# Nanobody variants against a DUF2750 domain-containing protein

The target is a DUF2750 domain-containing protein from Gammaproteobacteria.

Target sequence: MTRRYLILAEAKSALSRNKEIEIFLGGFQVGSKNAIRWASFSASNQEVVGNVWEALDEGSEDYLDIYSFSPVSGEWDEPVKSVCASSLEQVLEELRVSNSRIVNSGIVQDEYASYLSSNT

Starting nanobody: DVQLVESGGGLVQPGGSLRLSCAASGFTVSSRPTSWFRQAPGKEREFIGAIRGDYGKTRYADSEKGRFTISRDNSKNTLYLQMNSLRPEDTAVYYCAAARFHHRLFKSDAAYWGQGTLVTVSS

Backbone model:
């Protein structure tokens, strides 16, 4: 469990090297539909940008590409919330997101896979 | 260095077809979303569509009516735009673009751009 999570210092280092980091935020309901949420973070102009994404939970053991899932609303992907601040800590605080499950970009799909098998 | 070079533009008659190419270097074309845009003289740049993932999942602008098809050839590291049933209003400079990260298909999230290739549709 802990071997794929970045500690805060590692996450900040990744951002300083122009890498994206992500956090899986779990599932939720929109009406009768299952949905999932995750956040992504990147560096921009000496600031940190955090985006929150929501998608319909369309996955299975054979389909884990959450980046391709249909958006909860509309035909186009847009983040449901964006925050820009001078530090990762400020962005996490403003989004009210824990720093305990930070992963490198793309690894969030392994977090989704674990979530999916726990809920089946 | 990430580089994108468009080619295949030119003069074409209305009703004709044209295939544009976008040669990528400095990254593997399947490793991040790539997209096509166009810009007619005096107009804002218009998103056409994007492709991502190992199997090439595509999305197109809502205004796109199926005349254009995005594809790619991973062995040539090249993105394509097939344009059919061309009309004078399709006259524009066509650009390919690449996202900075492995993101969702996000129509405004282009970070790297080619120089463009001109398509003129005229009799």
């Amino acid at each position: 469990m802990t071997r794929r999570y970045l500690i805060l210092a590692e996450a900040k280092s990744a951002l300083s090297r122009n890498k994206e980091i992500e956090i899986f935020l779990g599932g939720f309901q929109v009406g009768s539909k299952n949905a999932i949420r995750w956040a992504s973070f990147s560096a921009s102009n000496q600031e940190v940008v955090g985006n929150v994404w929501e998608a319909l939970d369309e996955g299975s053991e054979d389909y884990l590409d959450i980046y391709s899932f249909s958006p909860v609303s509309g035909e186009w992907d847009e983040p449901v919330k964006s925050v820009c601040a001078s530090s990762l800590e400020q962005v996490l605080e403003e989004l009210r997101v824990s720093n305990s499950r930070i992963v490198n970009s793309g690894i969030v799909q392994d977090e989704y896979a674990s979530y999916l098998s726990s809920n089946t | 260095d990430v580089q994108l070079v468009e080619s295949g533009g030119g003069l074409v008659q209305p009703g004709g077809s044209l295939r544009l190419s976008c040669a990528a270097s400095g990254f593997t074309v399947s490793s991040r979303p790539t997209s096509w845009f166009r810009q007619a003289p005096g107009k804002e740049r218009e998103f056409i569509g994007a492709i991502r993932g190992d199997y090439g999942k595509t999305r197109y602008a809502d205004s796109e009516k199926g005349r254009f098809t995005i594809s790619r050839d991973n062995s040539k590291n090249t993105l394509y735009l097939q344009m059919n049933s061309l009309r004078p209003e399709d006259t524009a400079v066509y650009y390919c673009a690449a996202a900075r990260f492995h993101h969702r298909l996000f129509k405004s999230d282009a970070a790297y751009w080619g120089q463009g290739t001109l398509v003129t549709v005229s009799s």

All structures and outcomes here come from comparing predicted complexes, and none is measured.

## CDR2 and CDR3 around target S68 and W76

Q: What does the binder mutation pair K57->R + F101->Y do?

A: It ranks worse than the start, which stays as the parent sequence. K57 in CDR2 rests against target S68, and F101 in CDR3 against target K19, E20 and S42. The variant cannot be placed reliably, so its contacts offer no explanation.

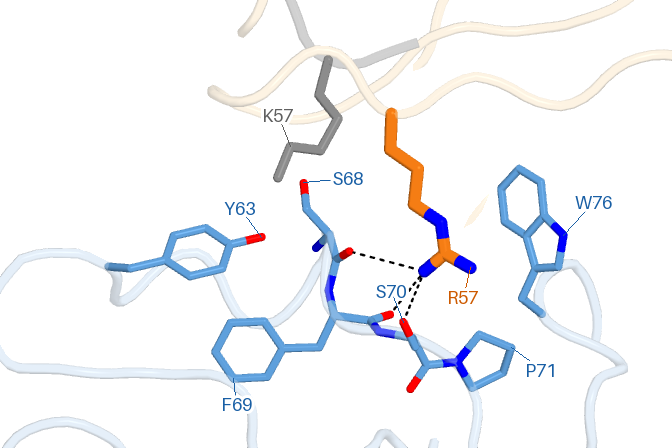
K57->R near target Y63, S68 and W76, with the old side chain gray, the new one orange and target residues blue. Each close-up shows one of several predicted models, with close polar atoms joined by dashes; the discussion ignores those that don't recur across predictions.

Q: How does R59->K + F106->R fare?

A: Computed binding goes down. In CDR2, K59 still touches target W76 but lacks arginine's salt bridge to D77 and hydrogen bonds to the S68 and F69 backbone. In CDR3, R106 trades packing around target W53 and P79 for salt bridges to E75 and E78, which apparently do not cover the losses.

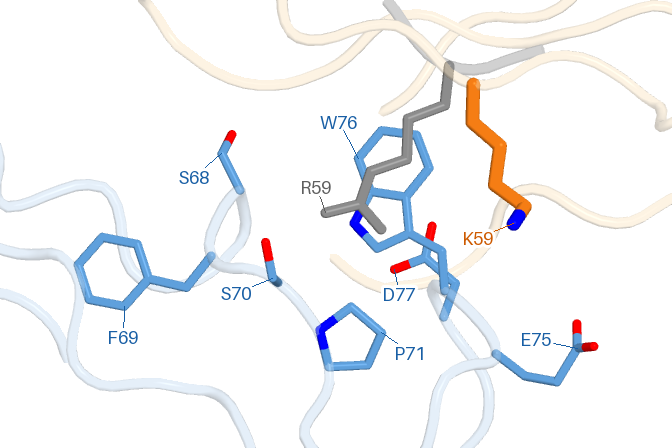
R59->K beside target S68, F69, W76 and D77.

Q: What about R52->F + R59->Y, both in CDR2?

A: This variant ranks better and becomes the parent sequence. The arginines' salt bridges to target D65 and D77 disappear, but both new rings lie against target W76, and Y59 hydrogen-bonds to target E75. Aromatic packing on the tryptophan may account for the gain.

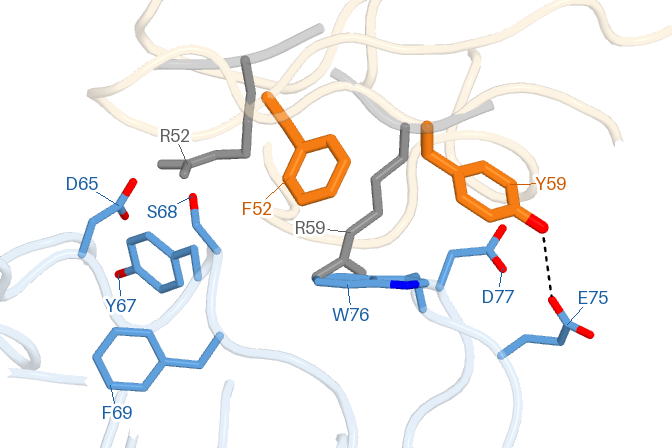
R52->F + R59->Y among target D65, E75, W76 and D77.

## The target's aromatic patch and its acidic neighbours

Q: What follows from Y55->N + R104->E?

A: Computed binding drops sharply. In the parent sequence, Y55 of CDR2 lies against target Y63 and D65, while R104 of CDR3 sits among target W38, W53 and Y67 and bonds to nearby backbone. The variant has no dependable pose, though glutamate plausibly suits neither aromatic faces nor an acidic neighbourhood.

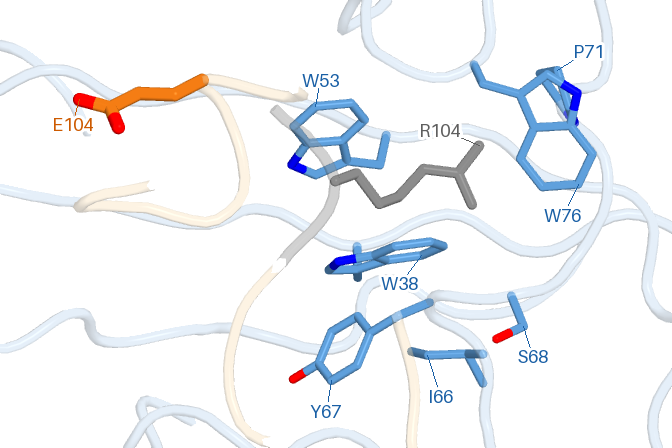
R104->E near target W38, W53 and Y67, with the variant laid onto the earlier pose.

Q: How does Y59->R + F106->V compare?

A: Computed binding goes up, and this becomes the parent sequence. In a shifted pose, R59 regains its salt bridge to target D77 and bonds to the E75 backbone. V106 meets target W53, whereas F106 lay against target W76 and D77. Charge pairing, the smaller side chain or both could be responsible.

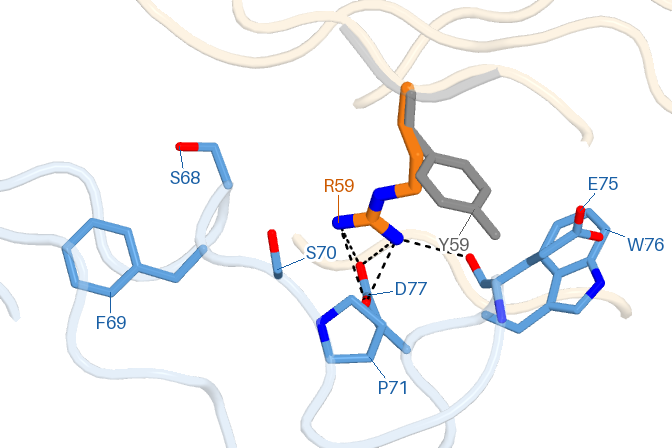
Y59->R near target E75, W76 and D77, with the old binder laid onto the new pose.

Q: Where does F52->R + R104->Y rank?

A: Far worse. R104 packs among target W38, W53 and Y67, bonds to backbone and pairs with D77, whereas Y104 only grazes target W76 and D77. The binder moves, and position 52 leaves target S68 for W76 and the Y67 backbone. Losing the R104 network is the likelier cause.

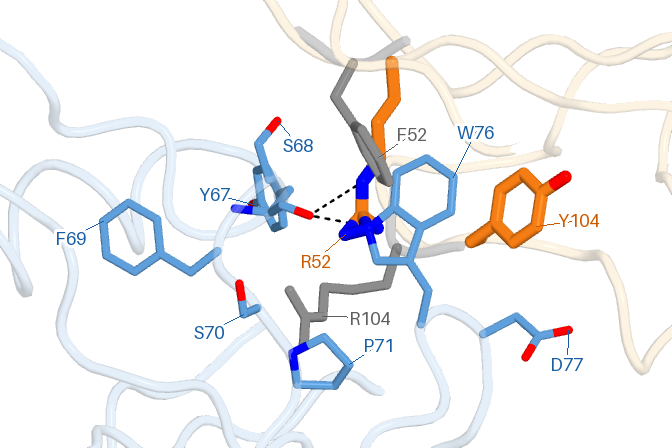
F52->R + R104->Y with target Y67, S68, W76 and D77.

Q: What happens with R59->Y + V106->R?

A: Computed binding falls steeply. Y59 gives up the salt bridge to target D77 to lean on W76, while R106 keeps target W53 and adds P79 and a salt bridge to E78. Tyrosine at 59 was part of an earlier gain, so its effect may depend on the accompanying mutation.

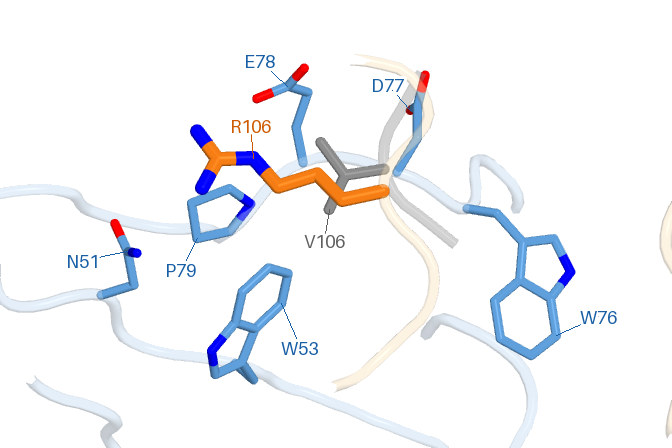
V106->R beside target W53, E78 and P79.

Q: What do the CDR3 mutations L105->W + V106->W bring?

A: The variant ranks worse. W105 still touches target W76 but loses the main-chain hydrogen bonds to D77. W106 spreads across target N51, W53 and P79, and the pose changes. The added bulk may push the loop out of alignment.

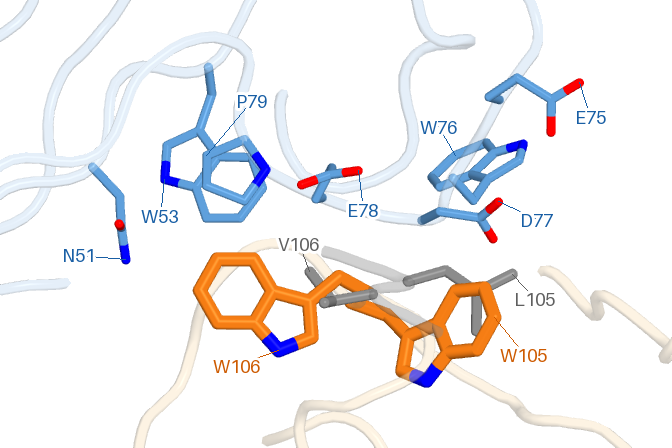
L105->W + V106->W near target W53, W76, D77 and P79.

Q: And Y55->T + L105->V?

A: Computed binding goes down. T55 retains target D65 but loses the tyrosine's contacts with target D62 and Y63. V105 only brushes target W76 and D77, where leucine packed and made backbone bonds. The binder shifts, perhaps because these shorter side chains reach less far.

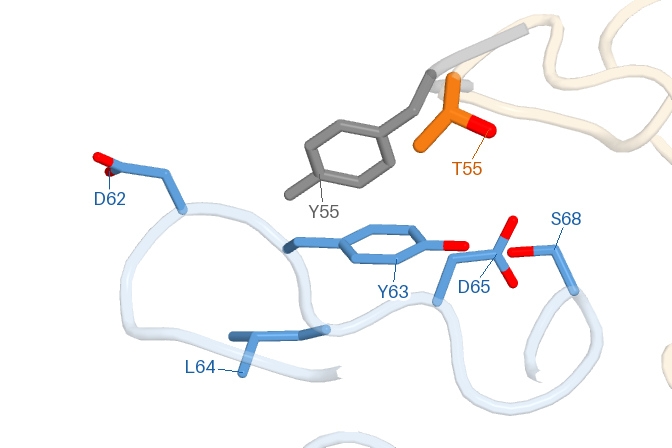
Y55->T beside target D62, Y63 and D65.

## Around target Y67 and S105

Q: What is the effect of T34->M + H103->S?

A: The design ranks much worse. Position 34 in CDR1 has no lasting target contact with either residue. H103 in CDR3 rests on target Y67 and hydrogen-bonds to target S105, while serine scarcely reaches Y67. Losing the ring probably matters, although M34 could act indirectly.

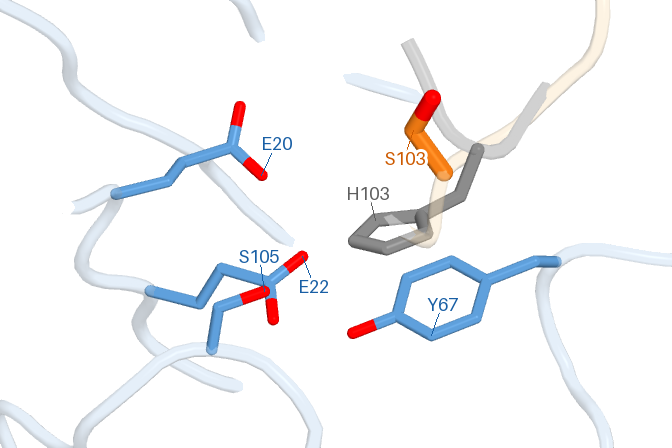
H103->S with target E20, Y67 and S105.

## Target loops from E58 to D77

Q: How does Y55->R + R59->Q turn out?

A: Computed binding goes down by a large margin. R55 keeps the contacts with target Y63 and the target's D62 backbone, but no longer packs against D62 or D65. Neutral Q59 touches target W76 and cannot form the D77 salt bridge. Binder L105 also loses a backbone bond to target D77, suggesting a wider disturbance there.

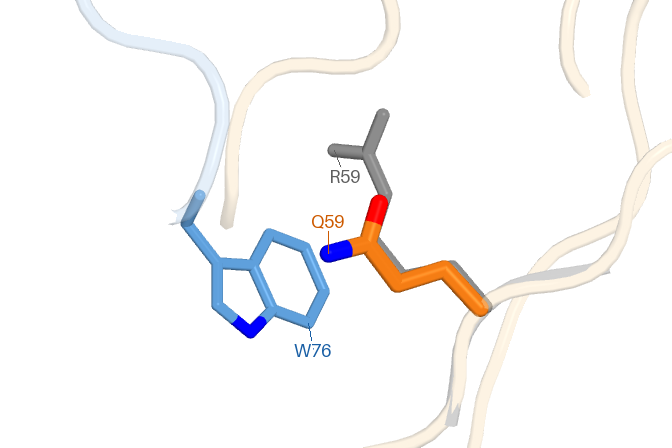
R59->Q beside target W76, with the old binder laid onto the new pose.

Q: What comes of F52->T + K57->T?

A: It ranks worse. Both threonines hydrogen-bond to target D65 and keep contact with S68 in an altered pose. However, the salt bridges from K57 to target E58 and from R59 to target D77 are gone, and the new bonds seem a poor exchange.

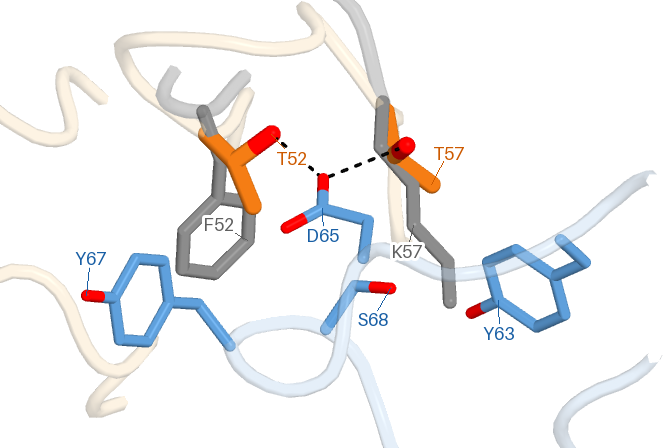
F52->T + K57->T near target Y63, D65 and S68, with the old binder laid onto the new pose.

Q: Where does K57->S + L105->P lead?

A: To a large fall in computed binding. S57 bonds to target S68 but gives up E58 and Y63. P105 stays against target W76 without the backbone bonds to D77, consistent with proline having no amide hydrogen to donate.

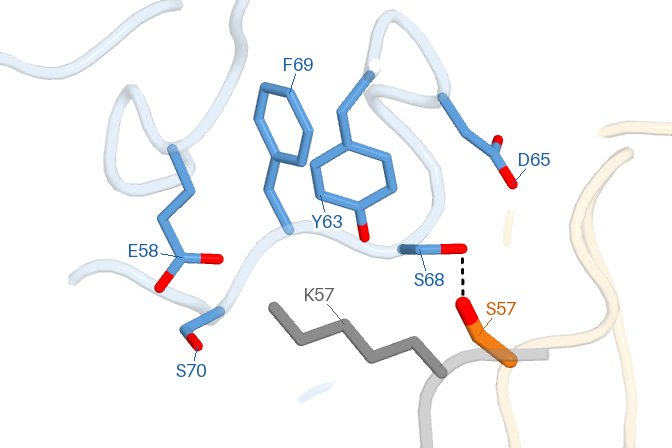
K57->S among target E58, Y63 and S68.

Q: How does a round with Y55->V + R104->N go?

A: The variant ranks far worse. V55 keeps target Y63 and D65 but loses target D62. Of arginine's contacts, N104 retains only target W53, and the binder repositions. A short, neutral side chain seems unable to span the aromatic patch and reach target D77.

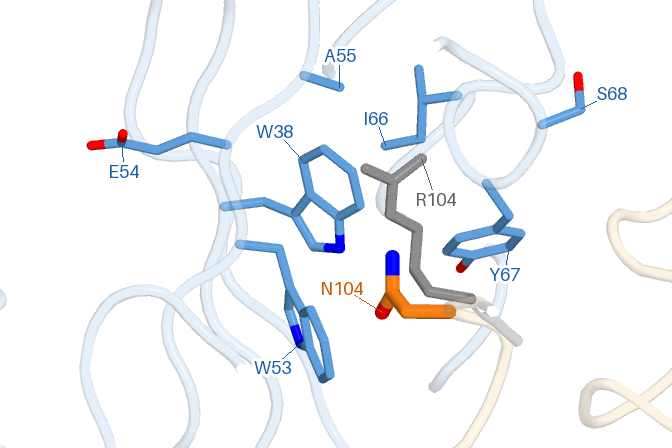
R104->N near target W38, W53 and Y67.

Q: What does K57->R + A110->I do?

A: Computed binding goes up, and both mutations are kept. R57 preserves the salt bridge to target E58 and adds a hydrogen bond to Y63, while leaving S68. In CDR3, I110 reaches target W76, where alanine had no steady contact. Either mutation could contribute, and K57->R ranked worse alongside F101->Y in the starting design.

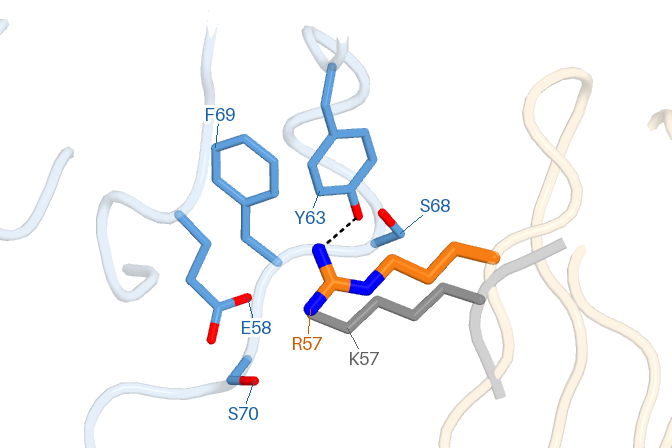
K57->R beside target E58, Y63 and S68.

## What this target wants from a binder

The best design carries R52->F + K57->R + F106->V + A110->I and ranks far better than the start, with a confidently predicted interface.

Best sequence: DVQLVESGGGLVQPGGSLRLSCAASGFTVSSRPTSWFRQAPGKEREFIGAIFGDYGRTRYADSEKGRFTISRDNSKNTLYLQMNSLRPEDTAVYYCAAARFHHRLVKSDIAYWGQGTLVTVSS

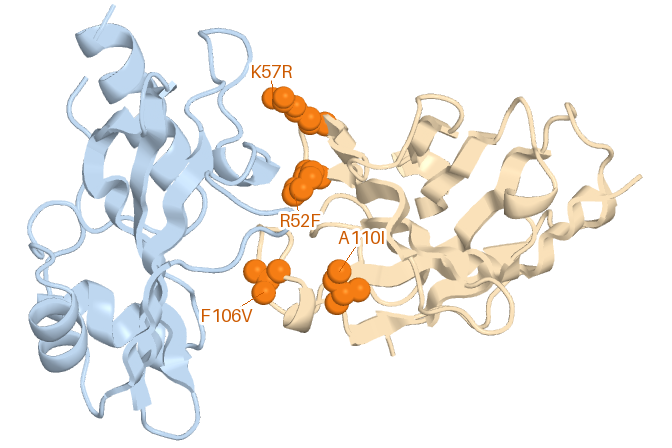
The whole final complex, with the target pale blue, the binder pale orange and side chains that differ from the start as orange spheres.

Every round changes a pair of residues, so preferences at single positions are inferences. In CDR3, the predictions favor arginine at 104, which lies among target W38, W53 and Y67, bonds to backbone and pairs with D77. Beside it they favor H103 against target Y67, L105 with its backbone bonded to target D77, and a compact V106 on target W53.

In CDR2, they favor aromatic rings at 52 and 55, and long positive side chains at 57 and 59 facing target E58 and D77. Target W76 appears to suit a hydrophobic surround, supplied by binder F37, F47, L105 and I110.

The predictions disfavor variants that replace R104, shorten 55, 57 or 103, put proline, valine or tryptophan at 105, or put arginine or tryptophan at 106. Although the site is acidic, positive charge appears to help only at particular positions.